The target is a CopZ zinc binding domain-containing protein from Planctomycetota, or possibly one domain of it.

Target sequence: MNKAFVREPEDTGAAHCPRCGSLGIAVGGETLTAQLTPDDRRSLPESAYYCPFPRCEVGYFDQFDRWVPSDSLLHPAWPKDPTAPICPCFGFTCEEIEADVREQSTRRVKELLARTKSAEARCTTLSPSGQCCMGEVQRYFMRLRG

Starting binder, 65 residues: QPPPLSKELIDLIELFIDWIDDYIEKNKRRNHGDQDNDDEDRELFEWMLRILIRQLTKYLRSQQQ

The binder rests two helices against a largely helical face of the target. The first covers the target's Val109, Leu113, Phe141 and Met142, with salt bridges to Lys110 and Arg145, while the second gathers around Met142. All structures and outcomes here are computed, not measured. Each variant is compared with the working design, the best so far. Changed residues are always the binder's, and their contacts are the target's.

## Variant 1

Problem: Leu12 meets the target's Phe141 and Arg145, and Leu15 meets Thr106, Val109 and Phe141. How do Leu12Gln and Leu15Pro affect binding?

Solution: Predicted binding is severely impaired, with no reliable placement. Both changes remove hydrophobic surface, and proline probably disrupts the first helix.

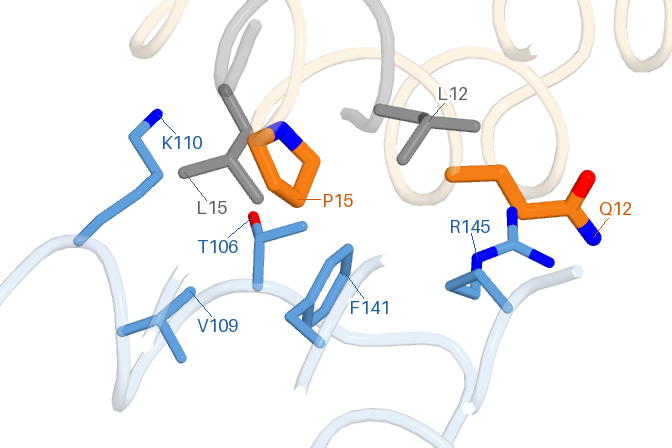
Leu12Gln and Leu15Pro overlaid on the earlier pose near Val109 and Phe141, with old side chains gray, new ones orange and target residues blue. Only one of the repeated predictions is pictured each time, with dashes for its possible hydrogen bonds; the text follows the consensus of the predictions, so the two can differ.

## Variant 2

Problem: Leu12 touches Phe141 and Arg145, Glu14 pairs with Lys110, and Asp18 grazes Lys110 and Leu113. Which way do Leu12Lys, Glu14Lys and Asp18Asn move binding?

Solution: Sharply downward in the prediction, leaving the pose uncertain. The added positive charge may be repelled by the target's Lys110 and Arg145.

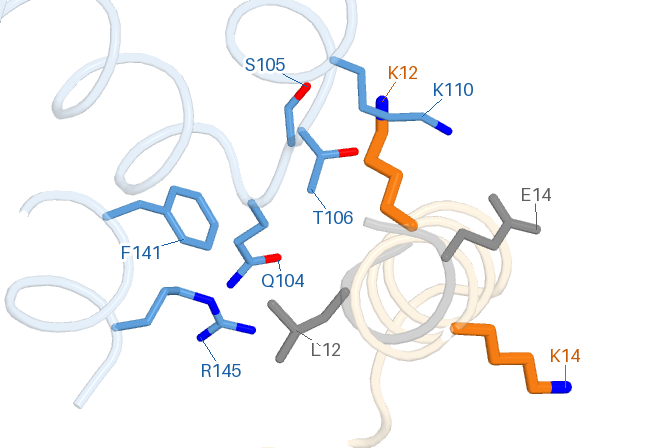
Leu12Lys and Glu14Lys overlaid on the earlier pose near Lys110, Phe141 and Arg145.

## Variant 3

Problem: Glu8 meets Gln104 and pairs with Arg145; Trp19 covers Met134, Gln138, Phe141 and Met142; Leu44 touches Met142. Should Glu8Thr, Trp19Glu and Leu44Asp bind worse?

Solution: Yes, far worse, the model predicts, and no dependable pose emerges. Burying two acids against mostly nonpolar surface is probably costly, and threonine cannot form the salt bridge.

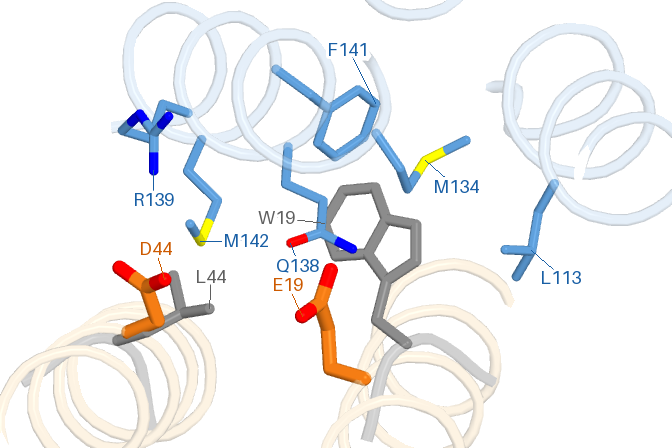
Trp19Glu and Leu44Asp overlaid on the earlier pose near Met134, Phe141 and Met142.

## Variant 4

Problem: Met48 and Ile51 both lean on the target's Met142. After Met48Arg and Ile51Val, is binding more or less avid?

Solution: Much less avid, as modelled, with the placement in doubt. A charge and a shorter side chain likely cover the methionine poorly.

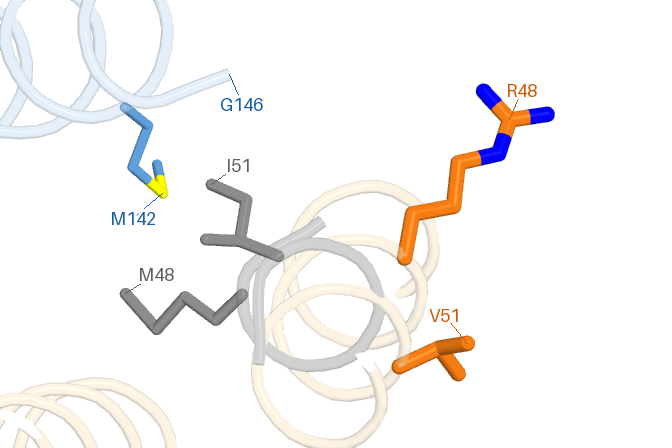
Met48Arg and Ile51Val overlaid on the earlier pose near Met142 and Gly146.

## Variant 5

Problem: Lys26 brushes the target's Cys132, and Ile51 touches Met142. Are Lys26Arg and Ile51Phe together enhancing, neutral or detrimental?

Solution: Enhancing, by prediction, so this becomes the working design. Phe51 spans Met142, Arg145 and Gly146, while Arg26 makes no lasting contact. The binder's Trp19 gains Val109, and Leu44 shifts from Met142 to Arg139. The ring's wider reach is a plausible cause, though it is not tested alone.

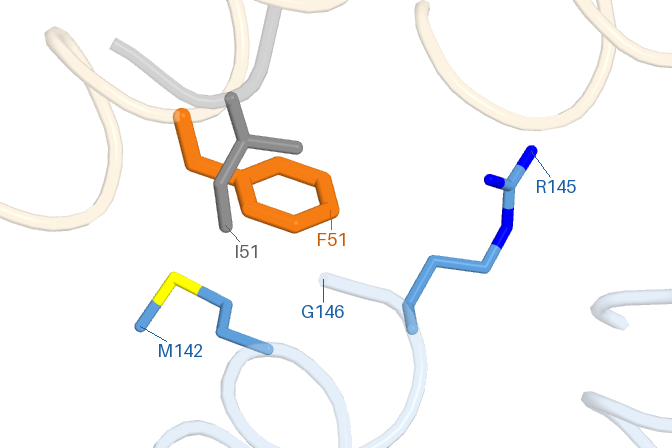
Ile51Phe beside Met142, Arg145 and Gly146.

## Variant 6

Problem: Trp19 now covers Val109, Leu113, Met134, Gln138 and Phe141, while Ser62 has no regular partner. Do Trp19Leu and Ser62Ala make a weaker binder?

Solution: Yes, a much weaker one is predicted, without a settled pose. Leucine offers less surface than tryptophan, which may matter in this particular background.

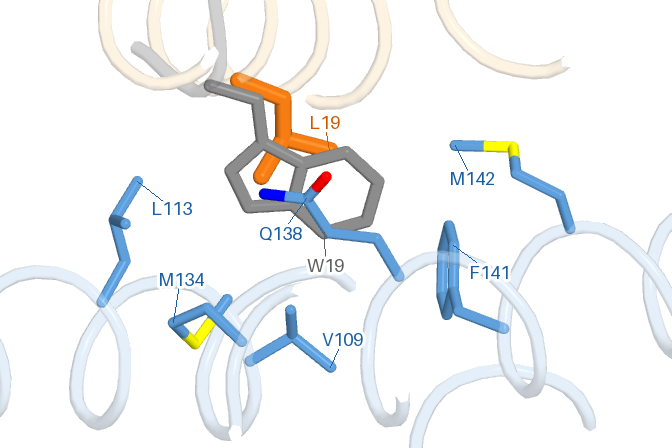
Trp19Leu near Leu113, Met134, Gln138 and Phe141.

## Variant 7

Problem: Asp22 lies against Leu113 and Lys117, Gln55 skims Arg145 and Gly146, and Lys58 has no lasting contact. How do Asp22His, Gln55Glu and Lys58Arg affect binding?

Solution: Computed binding is badly impaired, and the pose is unresolved. Losing an acid beside the target's Lys117 may contribute, but the contacts cannot assign blame.

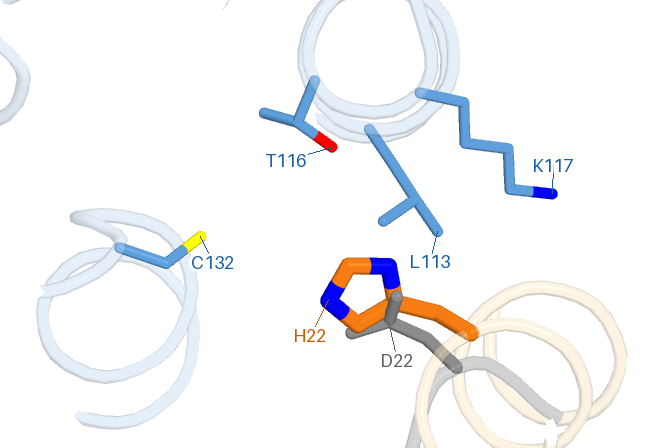
Asp22His near Leu113 and Lys117.

## Variant 8

Problem: Phe51 covers Met142, Arg145 and Gly146, and Arg54 just reaches Gly146. Which way do Phe51Ala and Arg54Lys move binding?

Solution: Steeply downward in the model, with no trustworthy placement. Alanine presumably exposes the patch that the ring covers.

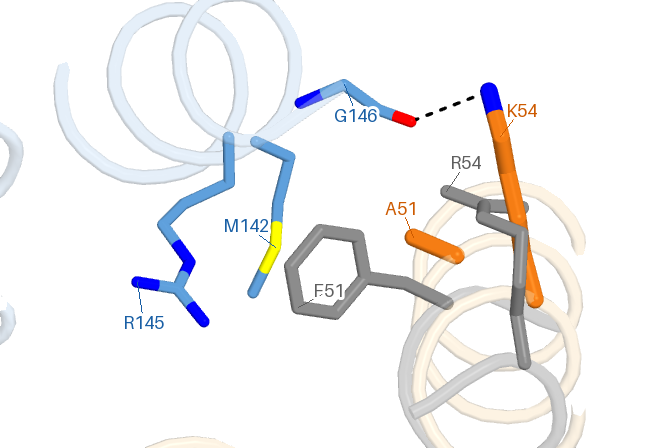
Phe51Ala and Arg54Lys near Met142, Arg145 and Gly146.

## Variant 9

Problem: Phe51 and Arg54 hold those same contacts at the end of the target chain. Should Phe51Leu and Arg54Ile bind worse?

Solution: Yes, much worse is expected, and the pose is unclear. Leucine stays hydrophobic but may lack the ring's reach, and losing the arginine could add to the cost.

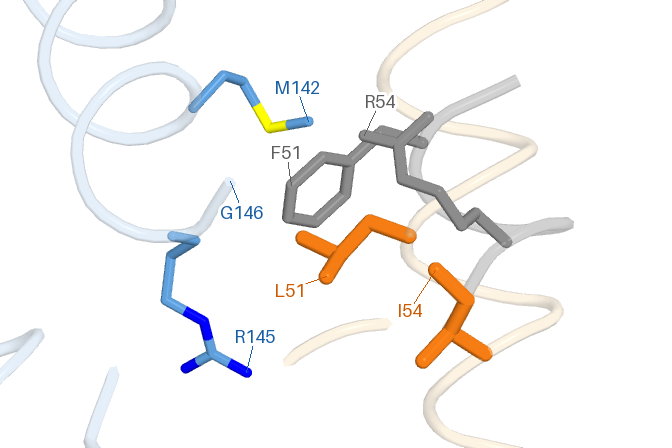
Phe51Leu and Arg54Ile near Met142, Arg145 and Gly146.

## Variant 10

Problem: Leu12 touches Phe141, Trp47 covers Arg139, Met142 and Arg143, and Met48 meets Met142. After Leu12Ala, Trp47Asp and Met48Gly, is binding more or less avid?

Solution: Far less avid, by prediction, with no firm placement. Three hydrophobic side chains go at once, and glycine may loosen the second helix.

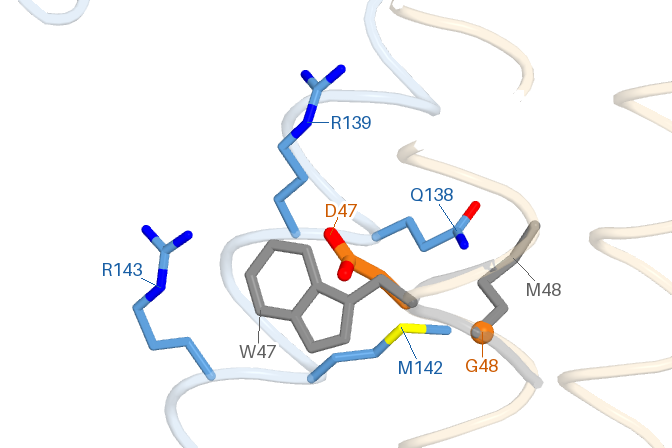
Trp47Asp and Met48Gly near Arg139, Met142 and Arg143.

## Variant 11

Problem: Trp19 spans the target from Val109 and Leu113 across to Phe141, while Asp36 has no consistent contact. Are Trp19Asn and Asp36Leu enhancing, neutral or detrimental?

Solution: Strongly detrimental, as computed, leaving the pose uncertain. Small, polar asparagine is probably a poor match for this largely hydrophobic patch.

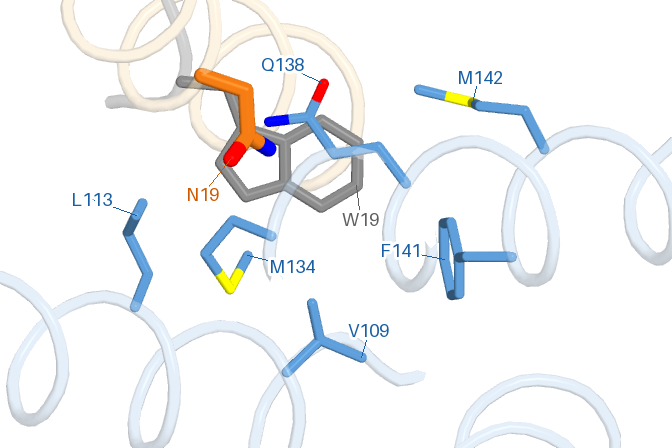
Trp19Asn near Val109, Leu113, Met134 and Phe141.

## Variant 12

Problem: Phe51 rests on Met142, Arg145 and Gly146, and Arg61 has no regular partner. Do Phe51Leu and Arg61Lys make a weaker binder?

Solution: Yes, weaker in the prediction. Leu51 keeps only Met142, Lys61 finds no partner, and the binder's Trp47 loses Arg139. This supports the idea that the ring's extra reach matters.

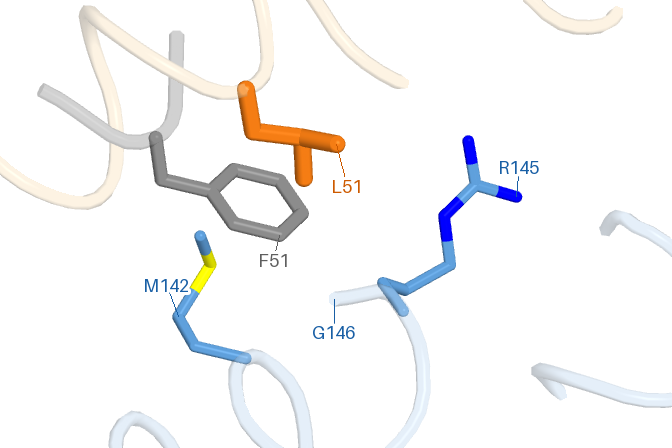
Phe51Leu beside Met142, Arg145 and Gly146.

## Variant 13

Problem: Trp19 covers its broad patch around Leu113 and Phe141, Glu40 grazes Arg139, and Trp47 lies over Arg139, Met142 and Arg143. How do Trp19Leu, Glu40Arg and Trp47Asp affect binding?

Solution: Predicted binding improves, and all three are carried forward. Leu19 keeps Leu113 and Gln138, Arg40 brushes Ile25 and Arg139, and Asp47 only skims Met142. The target's Lys110 trades the binder's Glu14 for Asp18. Gln55 gains a hydrogen bond to Arg145, although the binder's positive Lys58 also comes close to it. Leu15 loses Phe141, and Phe51 loses Gly146.

The contacts do not readily explain the gain, though Asp47 may suit the nearby target arginines. Trp19Leu and Trp47Asp each appear in an earlier unfavorable variant, so their value seems to depend on the accompanying changes.

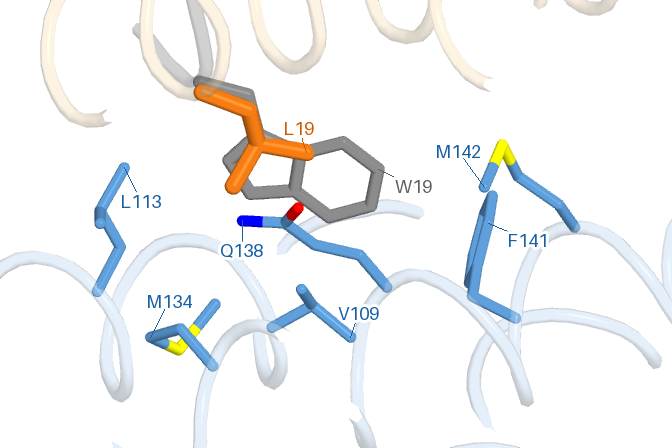
Trp19Leu near Leu113, Gln138 and Phe141.

## Variant 14

Problem: Leu12 still touches the target's Phe141, and Met48 still touches Met142. Which way do Leu12Ala and Met48Gly move binding?

Solution: Far downward, the model suggests, with no reliable pose. Asp47 is present on both sides of this comparison, so the pair alone suffices for the loss, probably by uncovering those two hydrophobic residues.

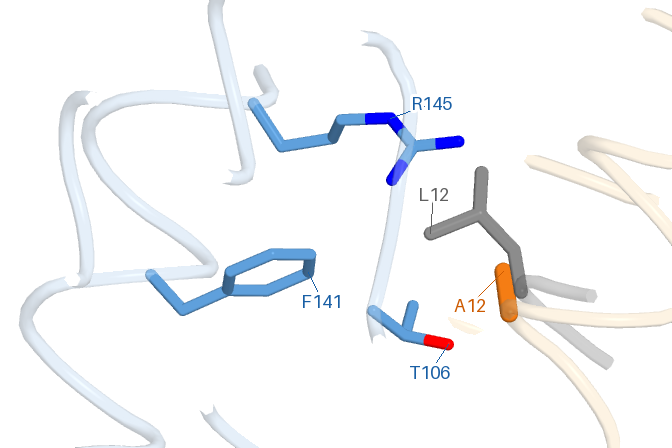
Leu12Ala near Thr106, Phe141 and Arg145.

## Variant 15

Problem: Asp11 grazes Thr106, Leu15 meets Thr106, Val109 and Lys110, and Asp34 brushes the target's Ala26. Should Asp11Leu, Leu15Val and Asp34Asn bind worse?

Solution: Yes, far worse by prediction, and the placement is doubtful. Valine is shorter and less suited to helices than leucine, though the other changes may contribute.

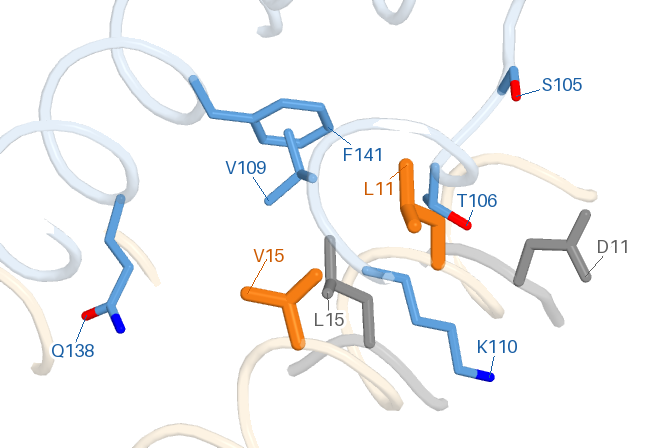
Asp11Leu and Leu15Val overlaid on the earlier pose near Thr106, Val109 and Lys110.

## Variant 16

Problem: Asp34, in the binder's loop, brushes the target's Ala26, and Asp36, early in the second helix, grazes Gly24. After Asp34Ser and Asp36Gln, is binding more or less avid?

Solution: More avid, as modelled, making this the working design. Ser34 still only brushes Ala26, but Gln36 hydrogen-bonds to the target backbone at Ala15 and Gly24 and nestles against Leu23 and Tyr49. The binder's Asn37 gains a hydrogen bond to Ala26's backbone, and Arg40 settles against Arg139. Glutamine's longer reach and ability to donate hydrogen bonds probably help secure this second patch.

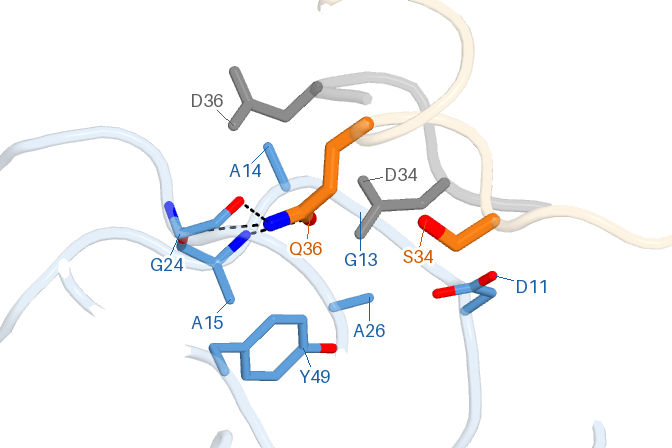
Asp34Ser and Asp36Gln near the target's Ala15, Gly24, Ala26 and Tyr49.

## Variant 17

Problem: Leu12 touches Phe141, Phe16 covers Phe141 and Met142, and Asp18 lightly contacts Lys110, Leu113 and Lys117. Are Leu12Gln, Phe16Tyr and Asp18Tyr enhancing, neutral or detrimental?

Solution: Heavily detrimental, by prediction. Gln12 meets Arg145 instead of Phe141, Tyr16 adds Gln138, and Tyr18 leans on Lys110. The binder also loses Glu8's salt bridge to Arg145, Arg40's contact with Arg139 and Phe51's with Met142. Added polarity near Phe141 may unsettle both helices.

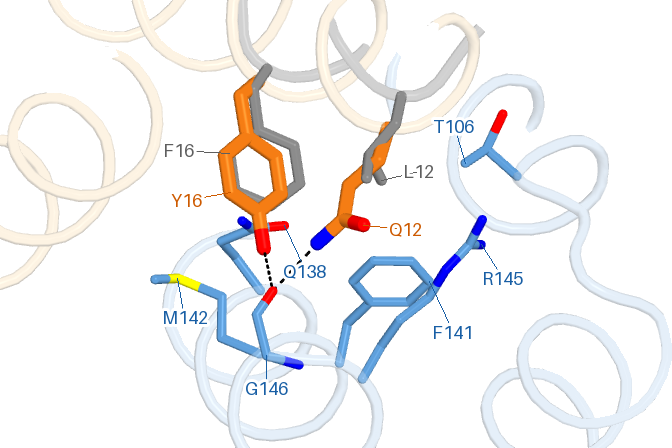
Leu12Gln and Phe16Tyr near Gln138, Phe141, Met142 and Arg145.

## What the target wants

The best design is variant 16, carrying Trp19Leu, Lys26Arg, Asp34Ser, Asp36Gln, Glu40Arg, Trp47Asp and Ile51Phe. It is predicted to bind far better than the start, with a confidently modelled interface.

Final sequence: QPPPLSKELIDLIELFIDLIDDYIERNKRRNHGSQQNDDRDRELFEDMLRFLIRQLTKYLRSQQQ

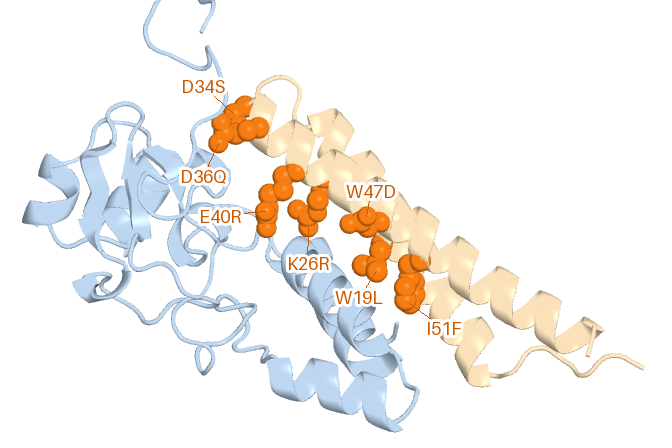
The final complex, with the target pale blue, the binder pale orange and changed side chains as orange spheres.

The predictions favor a hydrophobic center: the binder's Leu12, Phe16 and Met48 over the target's Phe141 and Met142, Leu15 against Val109, and an aromatic ring at position 51 reaching Met142 and Arg145. Binder position 19 takes tryptophan or, in the right company, leucine.

Around that center, they favor polar partners. The binder's Glu8 and Gln55 engage the target's Arg145, Asp22 sits by Lys117, and Arg40 pairs with Glu136. The amides of the binder's Gln36 and Asn37 bond to exposed target backbone on the second patch.

The modelled outcomes argue against shrinking binder positions 12, 15, 48 and 51, placing polar or charged groups at 12, 19 or 48, and putting proline or glycine in the contact helices. Because every variant combines changes, these preferences remain inferences for any single position.